# Mutating a nanobody against a CsbD family protein

The target is a small CsbD family protein, or possibly one domain of it, from a Betaproteobacteria bacterium. Its binding site spans helices and loops, mixing hydrophobic patches with positively charged side chains.

Target sequence: MDWTLIEKNWAEYQLNAKARWTRLSREDLEAIGGKRDRLIARVREVYSLDEPQAREQVDAWQGALRKISPFK

Starting nanobody: QVQLQESGGGLVQPGGSLRLSCAASGLVSSIGLFGWFRQAPGKEREFVAMIDRDGSFKDYADSVKGRFTISRDNGKNTVYLQMDSLKPEDTAVYYCAAFGELGDTGDSEEDYISWGQGTQVTVSS

Folding the sequences together gives this model.
Amino acid sequence: MDWTLIEKNWAEYQLNAKARWTRLSREDLEAIGGKRDRLIARVREVYSLDEPQAREQVDAWQGALRKISPFK
Amino acid sequence: QVQLQESGGGLVQPGGSLRLSCAASGLVSSIGLFGWFRQAPGKEREFVAMIDRDGSFKDYADSVKGRFTISRDNGKNTVYLQMDSLKPEDTAVYYCAAFGELGDTGDSEEDYISWGQGTQVTVSS
Repeated sequence: MDWTLIEKNWAEYQLNAKARWTRLSREDLEAIGGKRDRLIARVREVYSLDEPQAREQVDAWQGALRKISPFK
Repeated sequence: QVQLQESGGGLVQPGGSLRLSCAASGLVSSIGLFGWFRQAPGKEREFVAMIDRDGSFKDYADSVKGRFTISRDNGKNTVYLQMDSLKPEDTAVYYCAAFGELGDTGDSEEDYISWGQGTQVTVSS
């Protein structure tokens, strides 16, 4: 699953992201808009992670998306 | 760590209503999001509705929008699913799920999701 597809379908994938990072607000998810760097930055800020830690989580999440999460 | 107990299922006629409850116990401070899912015989489990800790984030599957309402008690770890205008297609076992707040895993749903045992909803004329 590449980031172009994630961005185009963010209305659906944002629910998957919300389930993974439950502290993200609706405003956060809207501002991210399916862009990798924005998701990393917001996860970093909300969860008080450094950039490598946040990037690792986001990349692992992206890699798992081929296996359908419990959300559509 | 978190235990979920669903209740309120049963048999109802088409057009009827049911209210499901999900009570959480254990390490409830770790729950950031509650969800309802359902599984009909021979089908995969599907998303129904979700609500976050403070109730400000709600979402629904398209198939239930306008008919189902998720809610929770303020200050309680109980979530509800009000199901109105029920159809035979809504027949399924309904599961409550709790999603952890910590972002320490990303491998599989078992790492951050707790599931209840399920409650049967049957919509039949």

All structures and changes in binding here are computed predictions, unconfirmed by experiment. Numbering is sequential along each chain, with no antibody scheme. Mutated residues belong to the binder, and their contact partners to the target. Each candidate is made from and compared with the incumbent, the best design so far, and its mutations are kept only if it takes over.

## Candidate 1: F57E and G106D

F57 in CDR2 rests against target L15, K18, R26 and L29, while G106 in CDR3 has no steady partner. What happens when both become acidic?

Prediction: The pair ranks worse than the starting design and has no reliable pose. Glutamate probably cannot replace the ring's packing against leucines and the carbon stems of basic side chains.

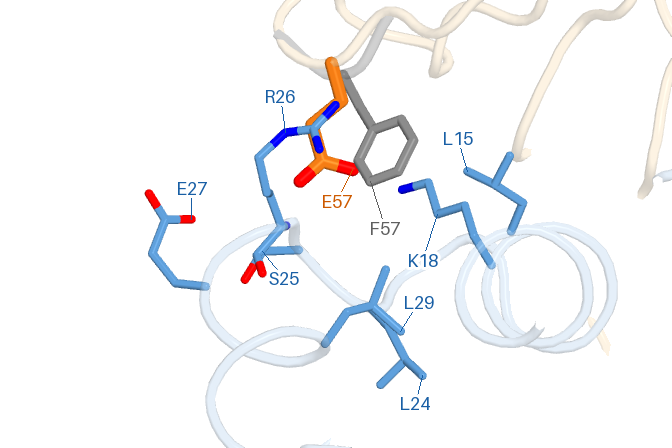
F57E overlaid on the incumbent's pose, with the old side chain gray, the new one orange, and target residues including L15, K18, R26 and L29 blue. Only one of the repeated predictions is pictured each time, with dashes for its possible hydrogen bonds; the text follows the consensus of the predictions, so the two can differ.

## Candidate 2: G32Y and D59S

G32 in CDR1 grazes target T22, and D59 in CDR2 lies against L15. How do a larger residue at 32 and a smaller one at 59 fare?

Prediction: The calculation strongly disfavors them and leaves the pose uncertain. Tyrosine may crowd CDR1, or serine may fall short of target L15.

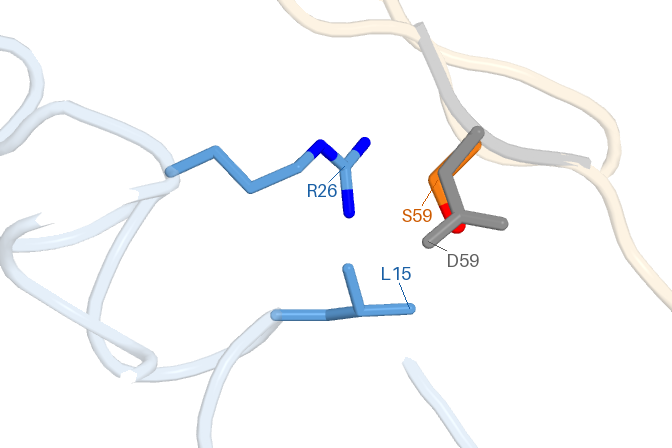
D59S overlaid on the incumbent's pose, near target L15 and R26.

## Candidate 3: G32S and E109M

G32 brushes target T22, as E109 in CDR3 brushes P70. What do serine and methionine do at these margins?

Prediction: The candidate scores below the incumbent. With no dependable pose, contacts cannot explain why.

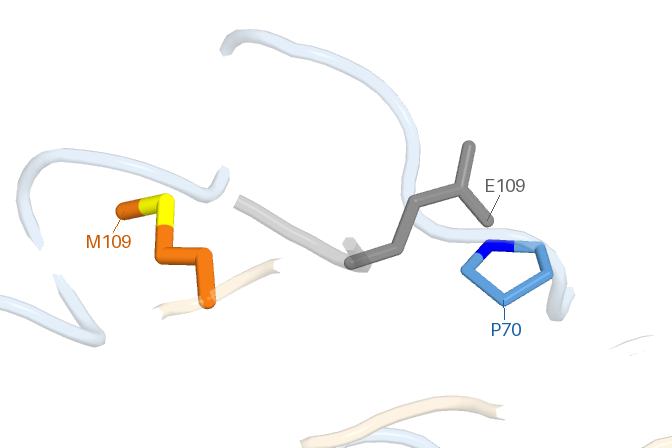
E109M overlaid on the incumbent's pose, beside target P70.

## Candidate 4: G32N and F57L

G32 skims target T22, and F57 covers L15, K18, R26 and L29. How do asparagine and a smaller hydrophobic residue compare?

Prediction: They rank far worse, and the binder cannot be placed reliably. Leucine may lack the ring's breadth, though G32N could also be responsible.

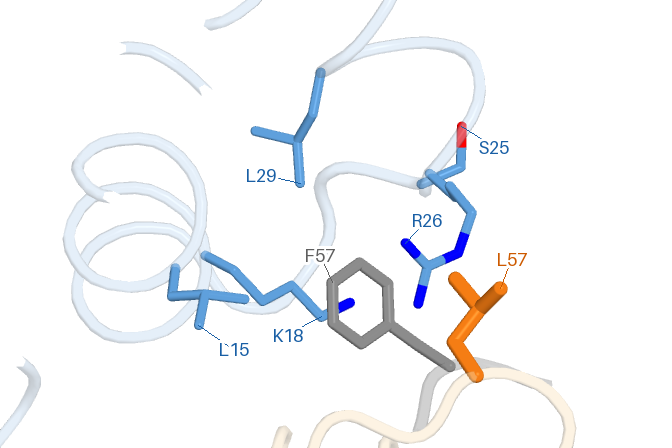
F57L overlaid on the incumbent's pose, among target L15, K18, R26 and L29.

## Candidate 5: G32L and L33A

G32 lightly meets target T22, while L33 nestles against K18, A19 and T22. What if the leucine moves back one position, leaving alanine?

Prediction: This is predicted to be very harmful, with no clear pose. Alanine probably gives up packing. Every G32 replacement has lost, suggesting a need for glycine's size or flexibility, though none is tested alone.

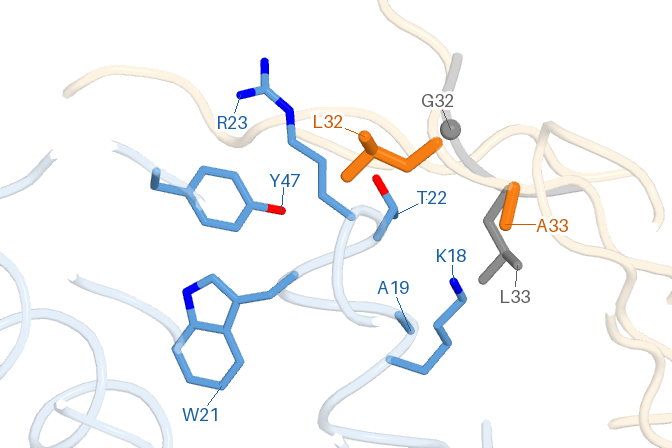
G32L and L33A overlaid on the incumbent's pose, by target K18, A19 and T22.

## Candidate 6: E101D and D104Y

In CDR3, E101 forms a salt bridge with target R23 and a backbone hydrogen bond to Y47. D104 grazes R20 and Q57. What follows from a shorter acid and a new ring?

Prediction: The candidate is predicted to bind more tightly and becomes the incumbent. D101 hydrogen-bonds to target T22 and Y47, while Y104 hydrogen-bonds to R23 and leans on Y47. The shorter acid may fit this polar spot better, but either mutation could supply the gain.

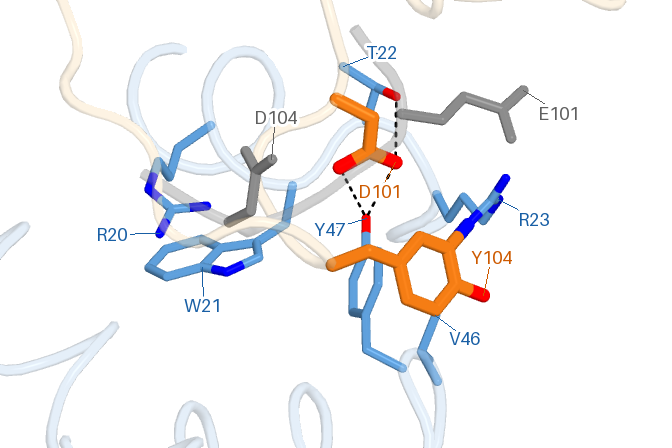
E101D and D104Y with target T22, R23 and Y47.

## Candidate 7: F99Y and D101E

F99 in CDR3 sits against target A19 and F71, and D101 hydrogen-bonds to T22 and Y47. What do an added hydroxyl and a longer acid do?

Prediction: They score far below the incumbent, without a trustworthy pose. The hydroxyl may be costly to bury, and glutamate may overshoot aspartate's partners.

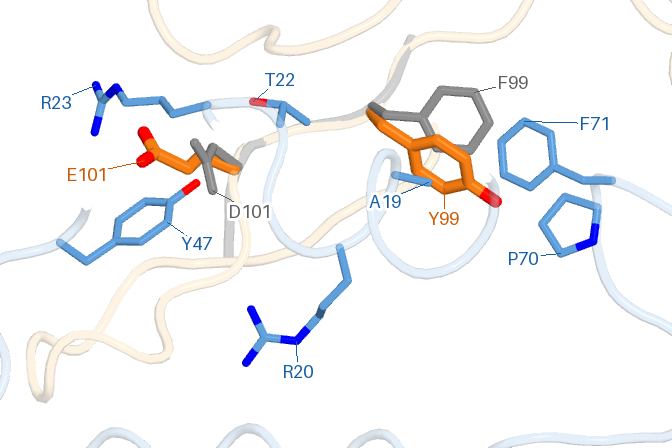
F99Y and D101E overlaid on the incumbent's pose, near target A19, T22, Y47 and F71.

## Candidate 8: G100K and D101S

G100 brushes target A19 and T22, next to D101's bonds with T22 and Y47. How does a more positive loop fare?

Prediction: It is strongly disfavored, and its pose is unresolved. Serine may not sustain aspartate's bonds, and lysine's share is unknown.

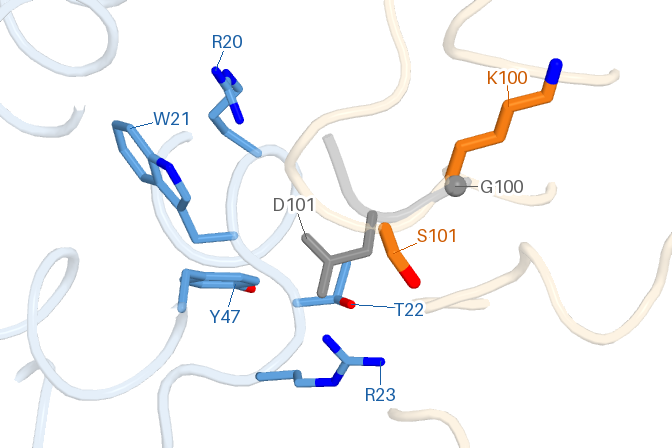
G100K and D101S overlaid on the incumbent's pose, by target T22, R23 and Y47.

## Candidate 9: F99H and D101E

F99 contacts target A19 and F71, and D101 bonds to T22 and Y47. What happens with histidine alongside the longer acid?

Prediction: The pair ranks far worse, with uncertain placement. As with tyrosine, a more polar ring may suit this hydrophobic patch poorly, but both candidates also carry D101E.

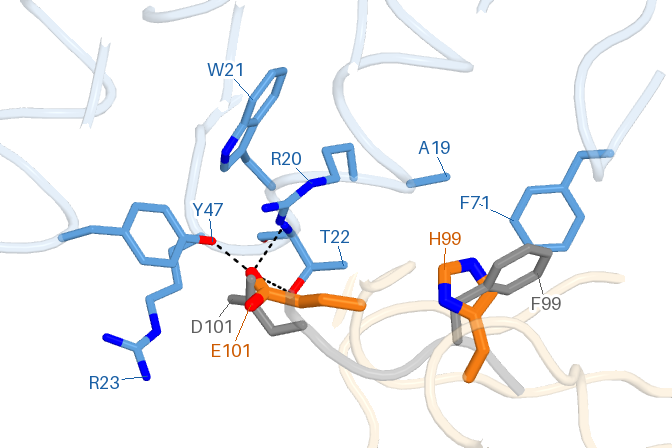
F99H and D101E with target A19, T22, Y47 and F71.

## Candidate 10: D52M and K58E

In CDR2, D52 forms a salt bridge with target K18, and K58 makes a backbone hydrogen bond to R26. What if one charge is removed and the other reversed?

Prediction: The change is expected to be very harmful, and no reliable pose emerges. Methionine cannot form the salt bridge, a likely cost, whereas a backbone bond need not depend on the side chain.

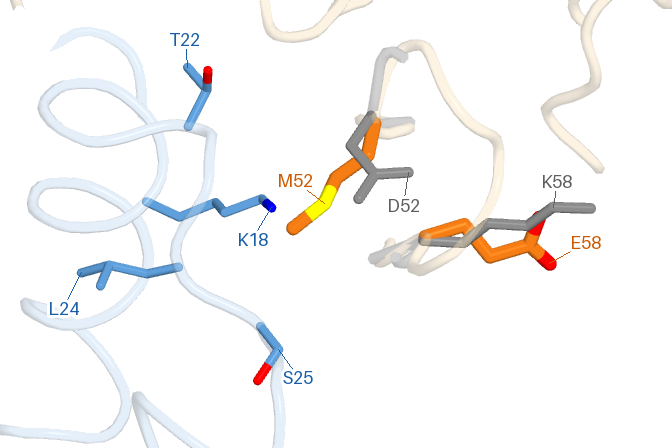
D52M and K58E overlaid on the incumbent's pose, near target K18, T22 and S25.

## Candidate 11: D101E and G103Y

D101 bonds to target T22 and Y47, and G103 makes a backbone hydrogen bond to Q57. What comes of enlarging both?

Prediction: The candidate is predicted to bind more weakly. E101 keeps only the T22 bond, and Y103 merely grazes A19. Losing the links to target Y47 and Q57 plausibly explains the drop.

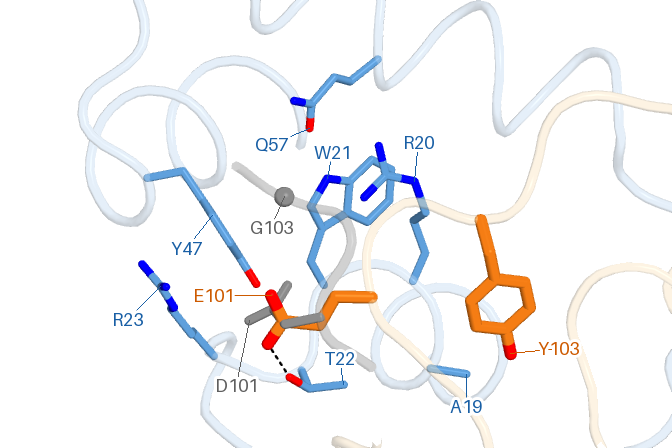
D101E and G103Y with target A19, T22, Y47 and Q57.

## Candidate 12: M50L and D101F

M50 in CDR2 lies against target L15 and F71, while D101 bonds to T22 and Y47. How do leucine and phenylalanine fare?

Prediction: They score far below the incumbent, leaving the pose in doubt. Phenylalanine's ring cannot replace aspartate's hydrogen bonds, which may matter more than the conservative M50L.

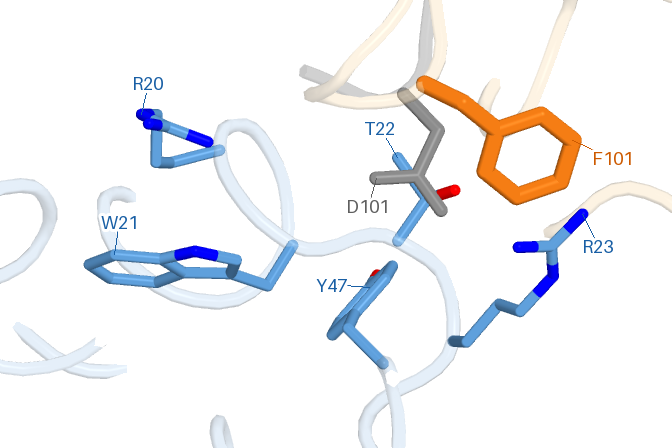
D101F overlaid on the incumbent's pose, beside target T22, R23 and Y47.

## Candidate 13: D101E and T105F

D101 bonds to target T22 and Y47, whereas T105 has no lasting contact. What if glutamate comes with a ring at 105?

Prediction: The calculation strongly disfavors this. The pose shifts, E101 trades those bonds for a salt bridge with target R23, and F105 finds no steady partner. Negative charge alone seems insufficient at 101, although F105 may also disturb the loop.

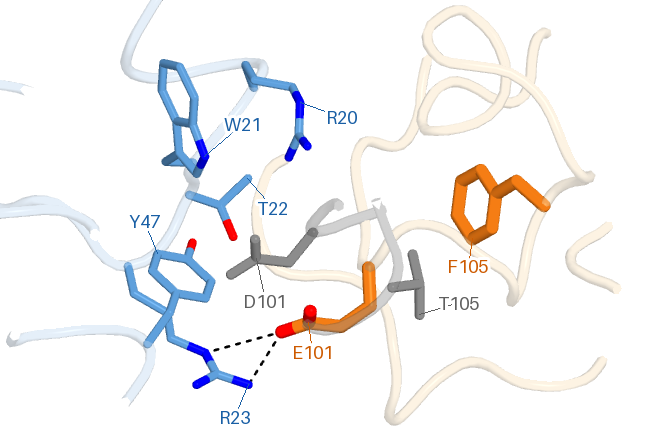
D101E and T105F with target T22, R23 and Y47.

## Candidate 14: L33Y and Y112R

L33 fits against target K18, A19 and T22, and Y112 in CDR3 skims A19. What do tyrosine and arginine bring?

Prediction: The candidate ranks far worse and lacks a dependable pose. Tyrosine may be too bulky at 33, or the basic site may repel arginine.

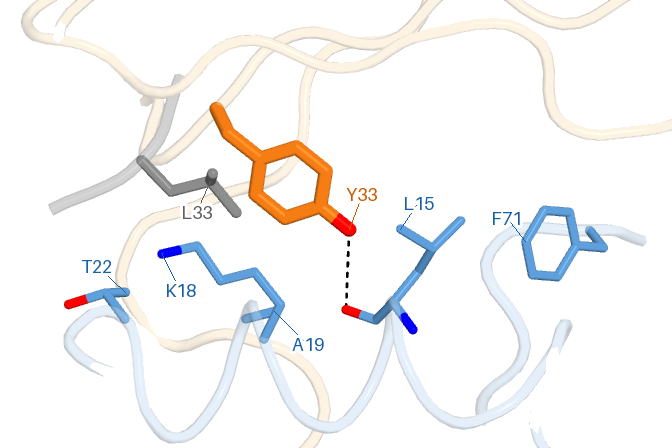
L33Y with target K18, A19 and T22.

## Candidate 15: G100R and Y104D

G100 grazes target A19 and T22, while Y104 bonds to R23 and rests on Y47. What happens with arginine at 100 and the original aspartate at 104?

Prediction: The pair is predicted to be helpful and becomes the incumbent. R100 has no steady contact, but D104 now forms a salt bridge with target R23. Binder D101 gains hydrogen bonds to the backbone of target T22 and R23, and framework W115 meets P70. The acids may work together, with D104 supplying the salt bridge E101 once made, though R100 could help indirectly.

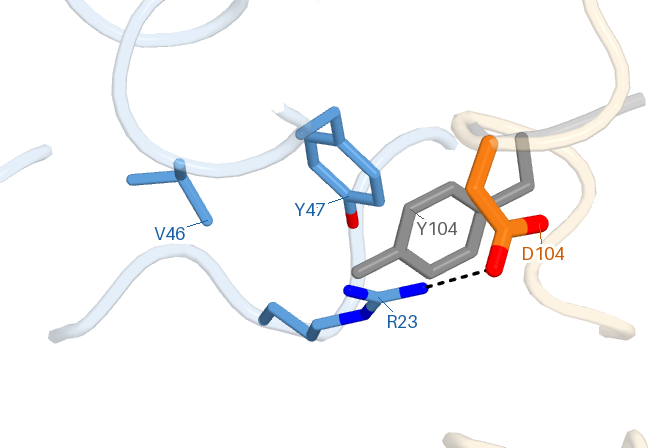
Y104D with target R23, V46 and Y47.

## Candidate 16: F34Y and E110L

Neither F34 in CDR1 nor E110 in CDR3 steadily touches the target. What follows when they become tyrosine and leucine?

Prediction: The candidate scores above the incumbent and replaces it. Y34 stays off the interface, while L110 settles against target A60, W61 and I68. Binder D107 gains a backbone hydrogen bond to Q57, although D59 loses a salt bridge with R26 and F99 leaves F71. Covering the extra hydrophobic patch probably outweighs those losses, but E110L is not tested alone.

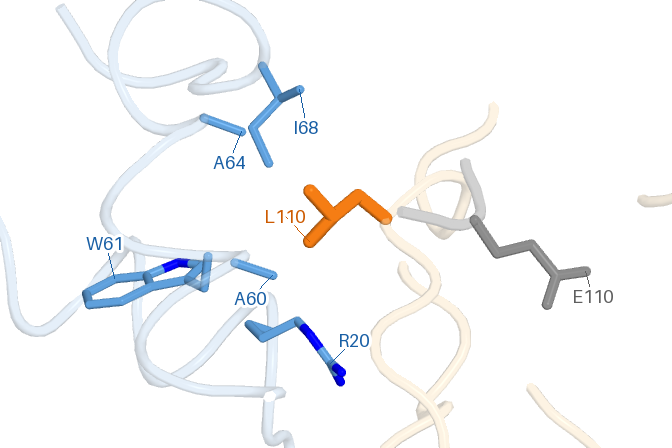
E110L near target A60, W61 and I68, with the old binder overlaid on the new pose.

## Candidate 17: F99I and E109W

F99 now lies against target A19 and P70, and E109 brushes R20. What if one position loses a ring and the other gains one?

Prediction: The result is predicted to bind far more weakly. I99 keeps only A19, while W109 meets R20 and I68. Binder D101 gains a salt bridge with R23 but loses its bond to the T22 backbone. Binder L33 and F47 lose packing, though D52 gains some. The new contacts apparently cannot offset the disturbed ones.

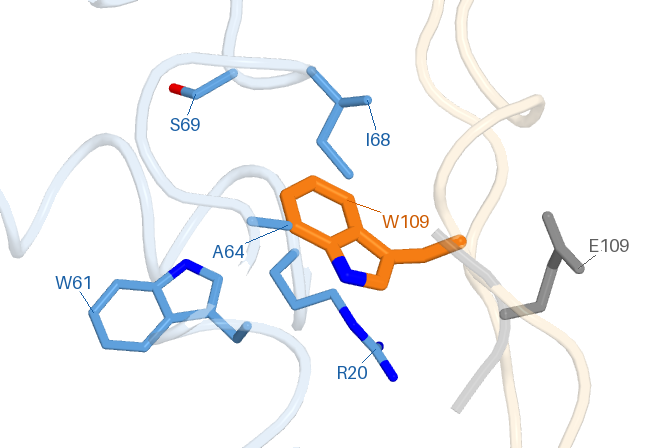
E109W with target R20, W61 and I68.

## Candidate 18: F57D and D59Q

F57 covers target L15, K18, R26 and L29, while D59 now only skims L15 and R26. What comes of moving the acid to 57?

Prediction: The candidate ranks far worse. D57 forms a salt bridge with target R26, and Q59 remains marginal. Binder D52 loses its bridge to K18, M50 leaves F71, and L110 leaves W61. An ion pair seems a poor substitute for the ring, consistent with the other F57 replacements.

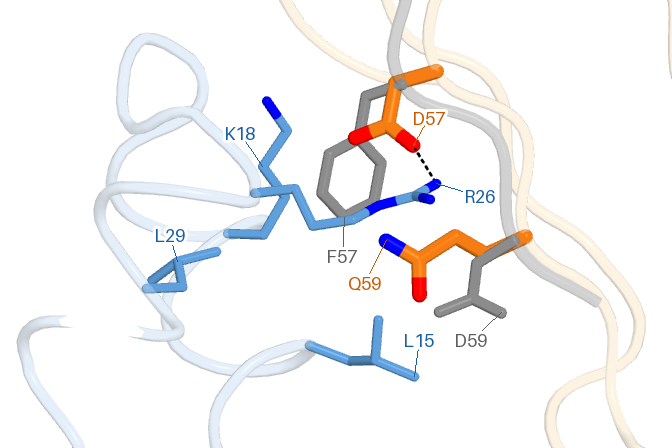
F57D and D59Q with target L15, K18, R26 and L29.

## The resulting design

Candidate 16 is the best design and is predicted to bind far more tightly than the start. It carries F34Y, G100R, E101D and E110L, with position 104 back at aspartate.

Final sequence: QVQLQESGGGLVQPGGSLRLSCAASGLVSSIGLYGWFRQAPGKEREFVAMIDRDGSFKDYADSVKGRFTISRDNGKNTVYLQMDSLKPEDTAVYYCAAFRDLGDTGDSELDYISWGQGTQVTVSS

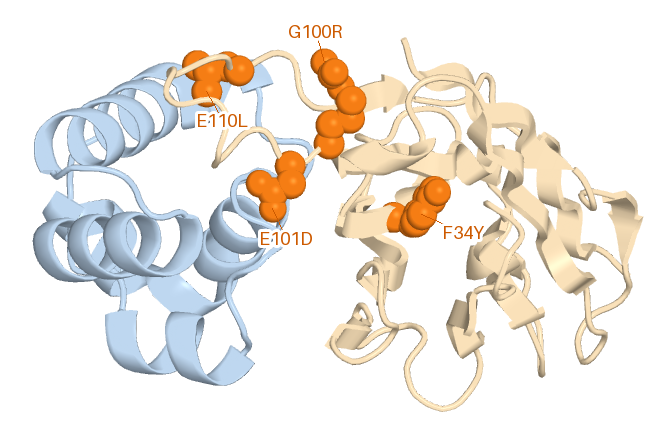
The final complex, with the target pale blue, the binder pale orange, and the side chains of F34Y, G100R, E101D and E110L as orange spheres.

## What this target wants

Because mutations come in pairs, single-position preferences are inferences. The predictions favor broad hydrophobic coverage: binder F57 over target L15 and L29, L33 and F99 around A19, and L110 against A60, W61 and I68. Binder F37, F47, M50 and W115 together cover target P70 and F71.

They also favor precisely placed short acids: binder D52 facing target K18, D104 facing R23, and D101 hydrogen-bonding to T22, Y47 and nearby backbone.

The calculations argue against replacing the binder's glycines at 32 and 103, resizing L33, exchanging the phenylalanines at 57 and 99, neutralizing D52, or lengthening or removing the acid at 101, even for a new salt bridge.